# Recognition of HPr by an antibody Fv

The target was HPr from Burkholderiaceae, a small phosphocarrier protein. Its binding site comprised a surface of strands, the adjoining loops and part of a helix.

Target sequence: MATVVYFEVGAVWSQSGAYAARDALVETARRFDSDILLIANGRRGNAKDGMAISSLQVRRGTSAQVLASGPDEEAALRALLPLLQEG

Starting Fv: VH: QVQLQESGPGLVKPSQTLSLTCSFSGFSLSTSDYEVGWIRQPSGKGLEWLAHILWVGYENYNPSLKSRLTISKDTSKNQVSLKITSVTAADTAVYFCARALGESAAFDSWGQGTLVTVSS VL: DIQMTQSTSSLSASVGDRVTITCRASQSINDNLNWYQQKPGKAVKLLIYWSSNLQSGVPSRFSGSGSGTDYTLTISSLQQEDFATYFCQQDYNMLSTFGQGTKLEIK

Predicted structure:
């Protein structure tokens, strides 16, 4: 039902730019109607919630999954994956 | 006030399908980061996690039972259902549904449980 | 499959005692460890989530600690209402498992 993509987190997420990367991810995720979930480090978080994303503690090379479910789920994943893998 | 309540058949014959419904109030799976899970407990024994369904519709199952389990949600009715196919006496237990907190996946509200007995 | 072991199945203690209950994971679970209390006739109650965070409404005499594979629930001064069975639970890989339980009985 939901589209799932496995990926490794990009280098920006281990740098001083990680705060801005989180904010850009959340801002982008909120533009889509789909429900979007990020899974990493044994935790999960709503991609539209910056505090939830921070609690995942992602760093460069973290193995993660992003799930999207909704009318625009493929477009959401296309927009979000570059942000997650930036670096 | 968060409340969950299980309903089930009480008695099921071997080889049949066990169907359970969790009805809940005080939260919704349509607009929140919650999860609902099923846990069972045979008499005098420990807790065994069976399955859960997340607000996004993602489902996970206990690997040893996965081929026999189906979890589903009806968000408009605030219900989550579990089916267990091909039951045996080993499936006799009290069945609980519980709500998990968003990111922590900790079950912070539990139903009181419903006994299901599998007997000829 | 991540196994959770509570090596002590039953523990006797007196009101006022400091009690520790341990839980060991078969692999590191990055603090994804929760503690529950179960009493006959009562709903199961969450005590601790993410190893050390006290759930709202739970008395401060309960605390959790540990990391990696080894986790501990501590009751600093046992009260009459604390006699119950205690379970640990991991959800590191989204496939939850519970420990076998530790029954805390009055001495």
């Amino acid at each position: 039902m939901a589209t799932v993509v496995y990926f490794e987190v990009g280098a920006v997420w281990s740098q001083s730019g990680a705060y801005a990367a989180r904010d850009a991810l959340v801002e982008t995720a909120r533009r889509f109607d789909s429900d979007i979930l990020l899974i990493a480090n044994g935790r999960r978080g709503n991609a539209k919630d910056g505090m939830a994303i921070s609690s995942l503690q992602v760093r460069r090379g973290t193995s993660a999954q992003v799930l999207a479910s909704g009318p625009d789920e493929e477009a959401a994943l296309r927009a979000l994956l570059p942000l997650l893998q930036e670096g | 006030q968060v409340q969950l309540q299980e309903s089930g058949p009480g008695l099921v014959k071997p080889s049949q399908t066990l169907s359970l419904t969790c009805s809940f109030s005080g939260f919704s799976l349509s607009t929140s980061d919650y999860e609902v899970g099923w846990i069972r407990q045979p008499s005098g024994k420990g807790l065994e996690w069976l399955a859960h369904i997340l607000w996004v519709g993602y489902e996970n199952y206990n690997p040893s039972l996965k081929s026999r389990l189906t979890i589903s949600k009806d968000t408009s009715k605030n219900q989550v259902s579990l089916k267990i196919t091909s039951v045996t006496a080993a499936d006799t237990a009290v069945y609980f549904c519980a709500r998990a907190l968003g990111e922590s996946a900790a079950f912070d509200s539990w139903g009181q449980g419903t006994l299901v007995t599998v007997s000829s | 499959d991540i196994q959770m072991t509570q090596s002590t199945s039953s523990l006797s203690a007196s009101v006022g005692d400091r009690v520790t209950i341990t839980c060991r994971a078969s692999q590191s679970i990055n603090d994804n460890l929760n503690w529950y209390q179960q009493k006959p006739g009562k709903a199961v109650k969450l005590l601790i989530y993410w190893s050390s965070n006290l759930q709202s409404g739970v008395p401060s005499r309960f605390s959790g600690s540990g990391s990696g594979t080894d986790y501990t629930l501590t009751i600093s001064s046992l009260q009459q209402e604390d006699f119950a069975t205690y379970f640990c639970q991991q959800d590191y890989n989204m496939l939850s498992t519970f420990g076998q339980g530790t029954k805390l009985e009055i001495k």

The complexes described here were modelled, and every binding outcome was a prediction drawn from them, not a measurement. Antibody residues carry the prefix H: or L: for the heavy or light chain, and target residues carry none. Numbering runs sequentially along each chain. Each candidate was compared with the parent sequence, the best design so far, and only improvements were carried forward.

## The rim and the strands

The first candidate changed Y to S at position L:92, where the ring had rested on N41 and G42. Predicted affinity was preserved, and the parent sequence stood. Serine only grazed G42, suggesting that the ring's packing was dispensable.

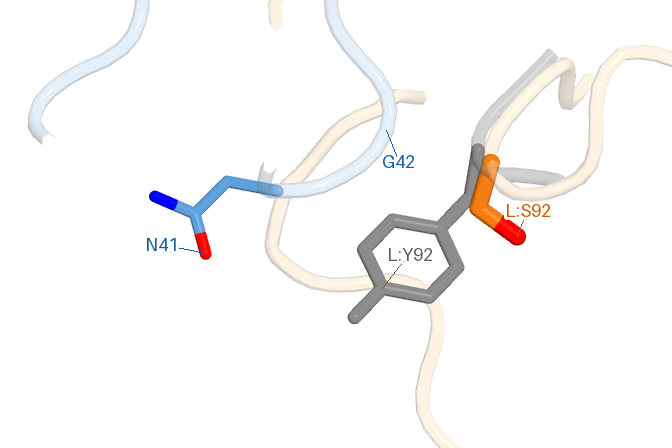
Y to S at L:92 beside N41 and G42, with the old side chain gray, the new one orange and target residues blue. Only one of the repeated predictions is pictured each time, with dashes for its possible hydrogen bonds; the description keeps to bonds found in a majority of the models.

Next came G to D at position H:57, which had lacked a steady contact. The mutation seemed favorable to modelled binding and was kept. Aspartate lay against M1 and formed a backbone-to-backbone hydrogen bond with A2, perhaps a useful extra hold in this background.

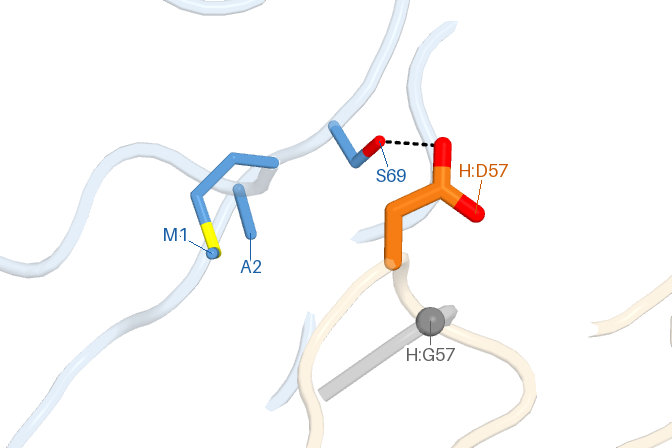
G to D at H:57, with M1, A2 and S69.

L to K at position H:54 was paired with E to D at H:103. The leucine had brushed L37, while the glutamate met A52 near the like-charged D49. Predicted affinity was much lower. Aspartate only skimmed R43 and R44, and lysine pressed on L37 close to R44. Repulsion between lysine and arginine was a plausible cause, though neither mutation was tested alone.

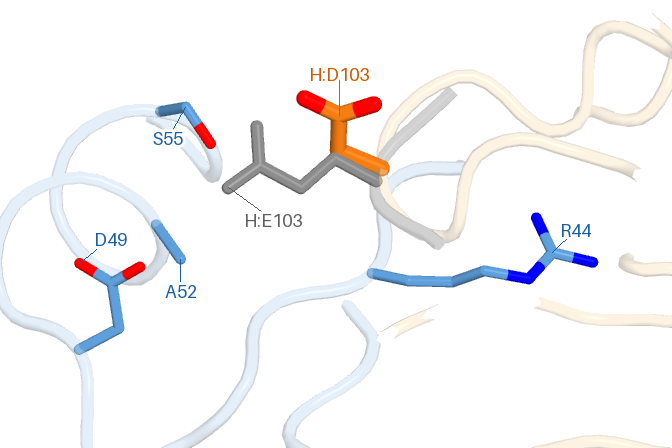
E to D at H:103, with R44, D49, A52 and S55.

W to S at position H:55 replaced a ring that covered D35, L37 and N46. Per the model, this probably impaired recognition. Serine scarcely reached D35, and new packing of H:V56 against L67 and A68 apparently could not replace the broad indole surface.

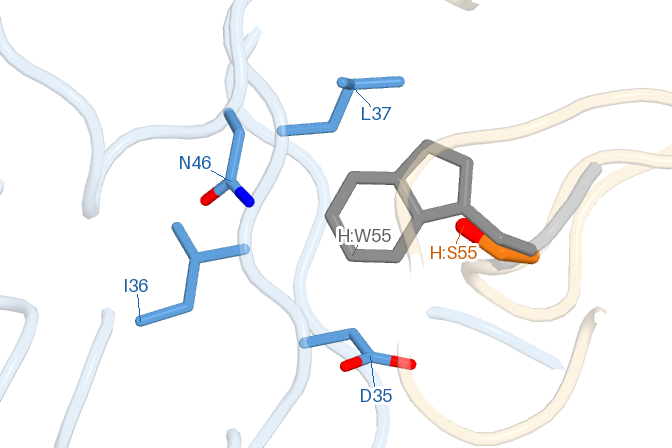
W to S at H:55, with D35, I36, L37 and N46.

D to F at position H:57 and Y to E at H:58 altered neighbours that touched M1 and A2, and V4 and L67, respectively. Computed affinity fell sharply. Phenylalanine kept the aspartate's contacts and H:V56 gained L67, while glutamate held L67 but lost V4. A charge beside these nonpolar residues may have contributed.

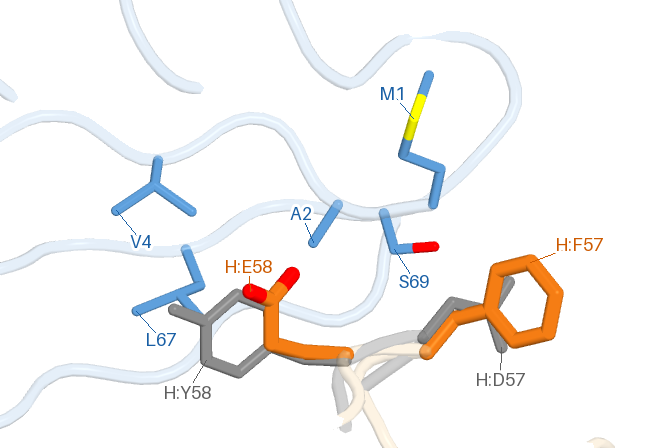
D to F at H:57 and Y to E at H:58, with M1, A2, V4 and L67.

## R44 and the nearby helix

A to Y at position H:105 came with M to V at L:94. The alanine had grazed R44, and the methionine had lain against I39 and R44. The pair appeared strongly unfavorable to predicted binding. The complex could not be modelled reliably, so contacts offered no explanation.

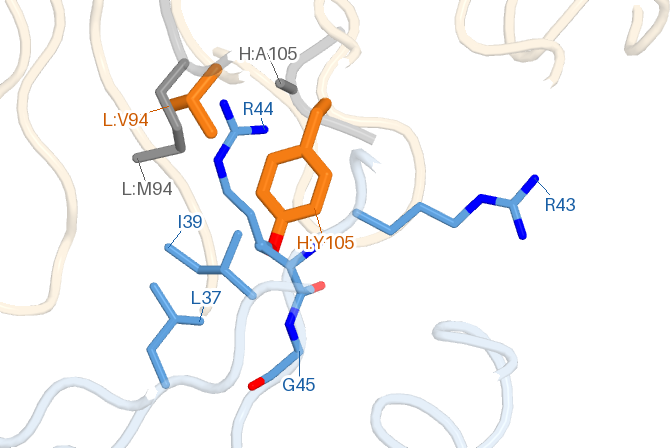
A to Y at H:105 and M to V at L:94, with I39, R43 and R44.

D to M at position L:91 replaced a salt-bridge partner of R44. With methionine in place, expected affinity was lower. It only brushed G42 and R44, and H:E35 lost its packing against R44. The arginine probably needed the countercharge, which a neutral side chain could not supply.

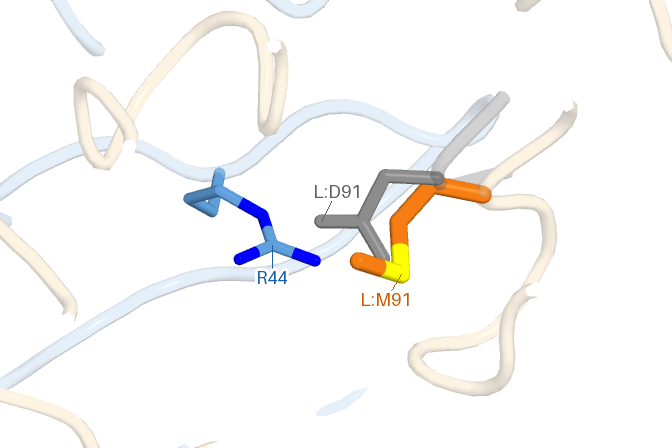
D to M at L:91, with R44.

E to N at position H:103, beside A52 and D49, was combined with Y to S at L:92, over N41 and G42. The model indicated that recognition was probably enhanced, and both entered the parent sequence. Asparagine lightly touched R43, R44 and S55, serine grazed G42, and L:N30 lost its hydrogen bond to N41. Since the serine alone had earlier been neutral, relief of repulsion from D49 was the likeliest explanation.

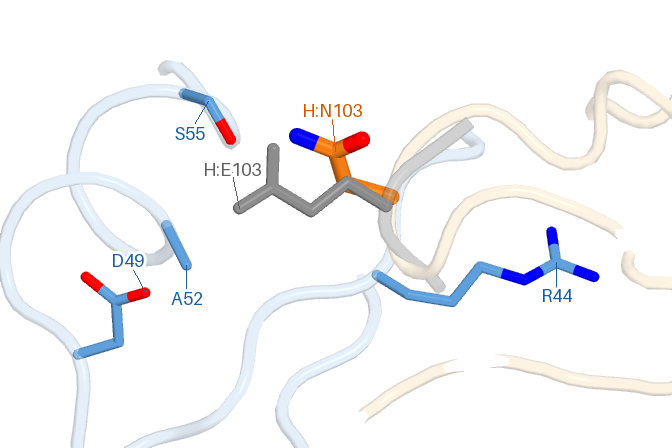
E to N at H:103, with R44, D49, A52 and S55.

## The flanking loops

E to K at position H:59 and N to H at L:30 changed residues in glancing contact with M1 and N41, respectively. Predicted affinity dropped. Neither replacement held a steady contact, and such small structural differences did not explain the loss.

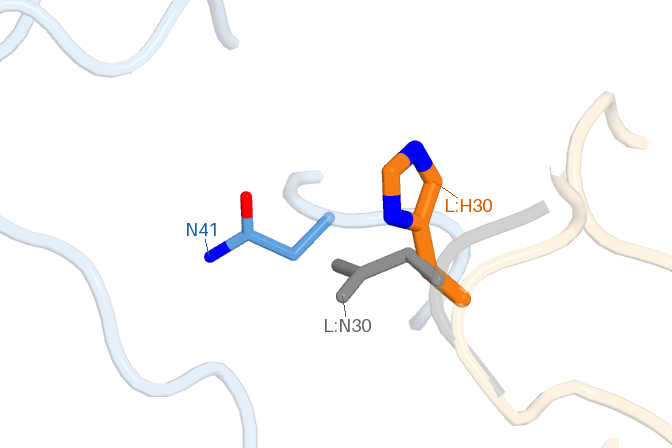
N to H at L:30, with N41.

D to G at position H:57 accompanied Y to V at H:58. The aspartate had engaged M1, A2 and S69, and the tyrosine V4 and L67. Together they seemed inconsequential for modelled binding and were not kept. Glycine let go of the target, but valine retained L67, H:V56 also reached L67, and L:W50 met S55. Nonpolar cover of L67 may have sufficed.

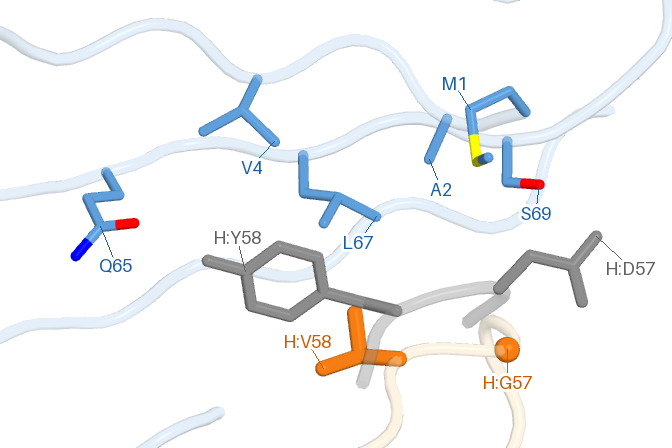
D to G at H:57 and Y to V at H:58, with M1, A2, V4, L67 and S69.

## The arginine pair and its surroundings

W to P at position L:50 and D to N at L:91 replaced a ring lying on R43 and a carboxylate paired with R44. Once both were present, computed affinity was lower. Proline only skimmed R43, and asparagine G42 and R44. New contacts from H:E59, H:N103 and H:A105 apparently did not compensate. The result again fitted a need for charge at L:91, although the proline could have shared the blame.

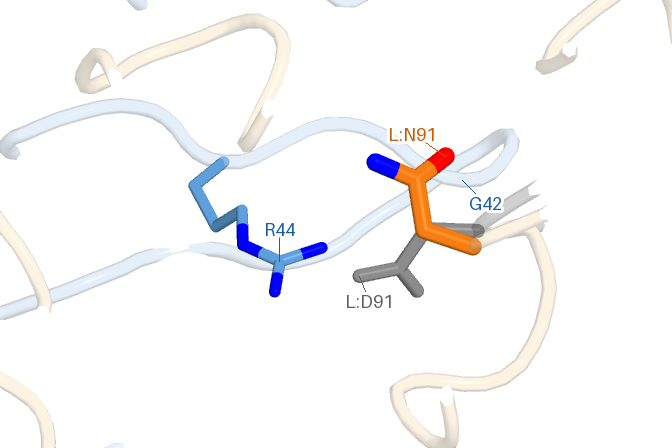
D to N at L:91, with G42 and R44.

Y to F at position H:58, against V4 and L67, was joined by G to F at H:102, which had scarcely reached R44. In the model, recognition was probably severely impaired. H:F58 kept its packing, while H:F102 met L37, R44 and G45 and hydrogen-bonded to R44 through its backbone. H:W55 lost N46, hinting that the added bulk had shifted the fit.

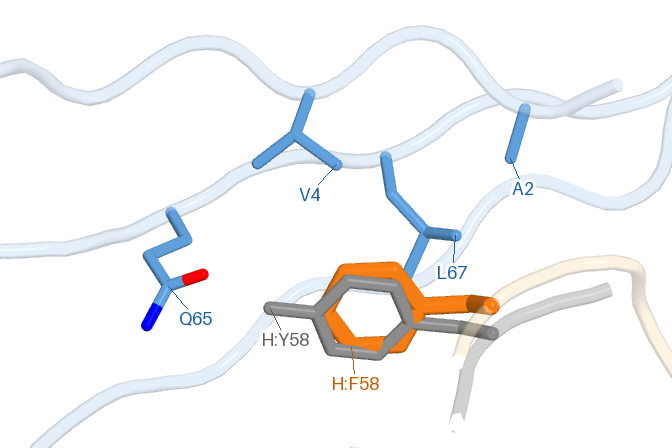
Y to F at H:58, with A2, V4, Q65 and L67.

E to R at position H:35 replaced another salt-bridge partner of R44, and S to M at L:92 a residue grazing G42. Predicted affinity plunged. No dependable bound arrangement emerged, so repulsion between the two arginines remained a conjecture.

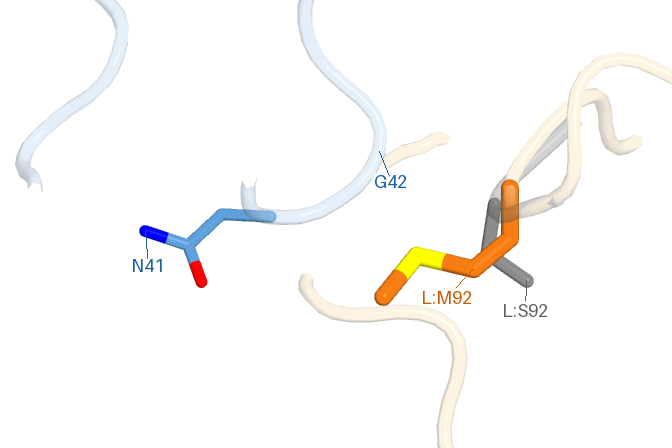
S to M at L:92, with N41 and G42.

A to Y at position H:105 returned, now with D to A at H:108. The alanine had brushed R44, and the aspartate had no stable contact. The combination appeared favorable to computed binding and was carried forward. Tyrosine lay against R44, H:D33 gained a hydrogen bond to N46, and H:A108 stayed clear of the target. Aromatic rings suit arginine's flat, charged end, but the two mutations were not separated. The earlier loss with this tyrosine may therefore have reflected L:V94 or the different background.

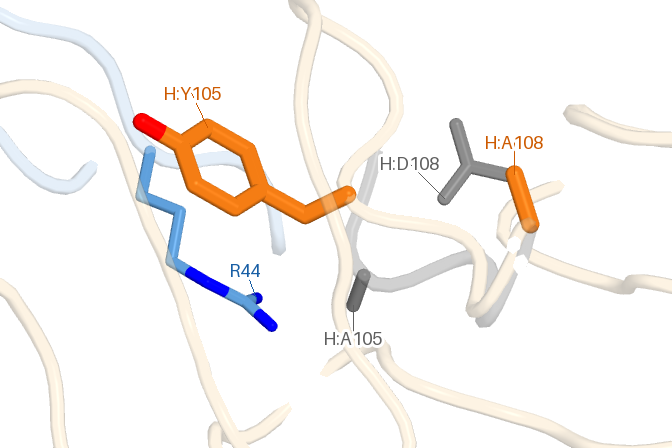
A to Y at H:105 and D to A at H:108, with R44 and the old binder laid onto the new pose.

E to D at position H:35 shortened an acid paired with R44. Affinity was predicted to be far lower. The salt bridge survived and some contacts formed elsewhere, but H:D33 lost its packing on N46 and H:D57 its hydrogen bond to S69. Reaching R44 with a shorter side chain may have pulled the interface out of register.

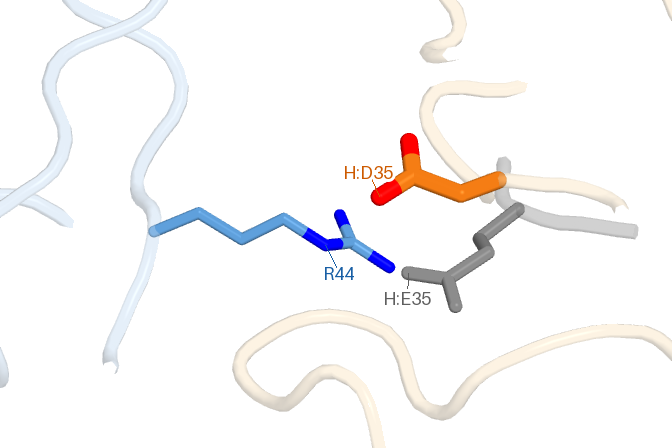
E to D at H:35, with R44.

L to E at position H:54 replaced a leucine resting on L37. Per the model, recognition probably suffered greatly. Glutamate kept L37 and formed a salt bridge with R44, but H:D33 lost N46 and H:N103 lost A52. The cost of burying a charge beside L37 would account for both this result and the earlier one involving lysine.

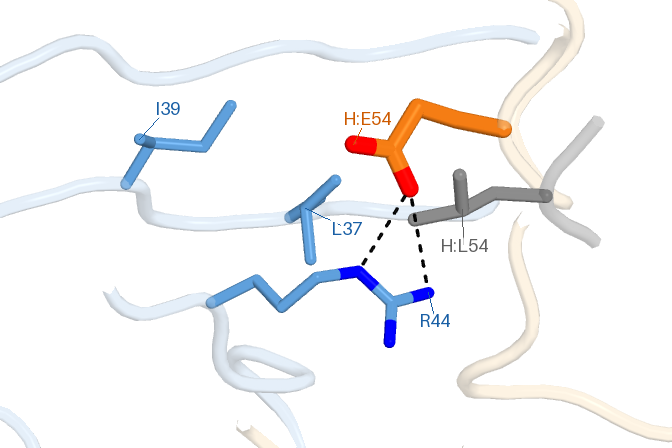
L to E at H:54, with L37, I39 and R44.

## The target's N-terminus and helix

D to G at position H:57 was then made alone, at a residue touching M1 and hydrogen-bonded to A2 and S69. Modelled affinity was preserved, and the parent sequence kept its aspartate. Glycine made no steady contact, and H:N103 lost A52. This hold on the rim may have mattered less once other positions had changed.

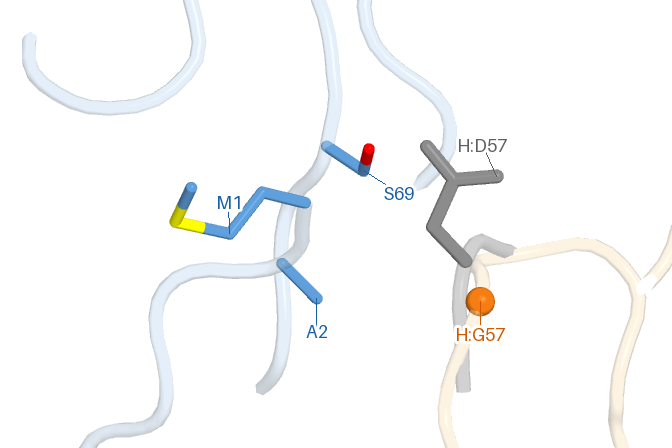
D to G at H:57, with M1, A2 and S69.

N to S at position H:103 was paired with N to G at L:32. H:N103 had met A52 and hydrogen-bonded to S55, while L:N32 had met G42 and hydrogen-bonded to R43 and the N41 backbone. The pair seemed unfavorable to predicted binding. Neither replacement kept a stable contact, probably for lack of reach, and their separate costs were unknown.

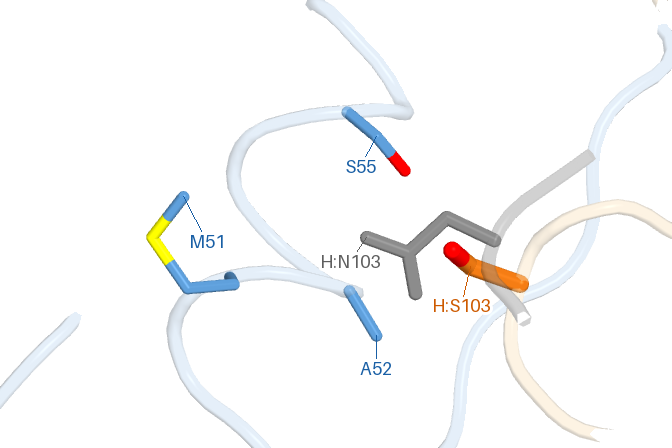
N to S at H:103, with M51, A52 and S55.

## The interface as a whole

The best design carried G to D at H:57, E to N at H:103, A to Y at H:105, D to A at H:108 and Y to S at L:92. Its interface was confidently modelled, and it was predicted to bind far better than the starting Fv.

Final Fv: VH: QVQLQESGPGLVKPSQTLSLTCSFSGFSLSTSDYEVGWIRQPSGKGLEWLAHILWVDYENYNPSLKSRLTISKDTSKNQVSLKITSVTAADTAVYFCARALGNSYAFASWGQGTLVTVSS VL: DIQMTQSTSSLSASVGDRVTITCRASQSINDNLNWYQQKPGKAVKLLIYWSSNLQSGVPSRFSGSGSGTDYTLTISSLQQEDFATYFCQQDSNMLSTFGQGTKLEIK

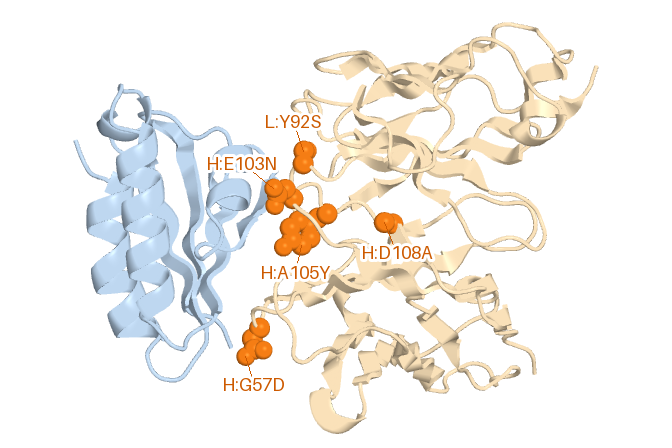
The final complex, with the target pale blue, the binder pale orange and side chains differing from the start as orange spheres.

The predictions favored a binder that surrounded R44, with glutamate at H:35 and aspartate at L:91 supplying countercharge. Tyrosine at H:105 and methionine at L:94 added packing, although both were tested only in pairs. The strand surface around L37 suited leucine at H:54, tryptophan at H:55 and probably a hydrophobic side chain at H:58. Neutral amides appeared to fit H:103, near D49, and L:32, beside N41. The ring at L:92 was dispensable, as was the aspartate at H:57 in the final background. The predictions argued against charge at H:54, a shorter or positive residue at H:35 and, less certainly, bulk at H:102, even where such mutations added contacts.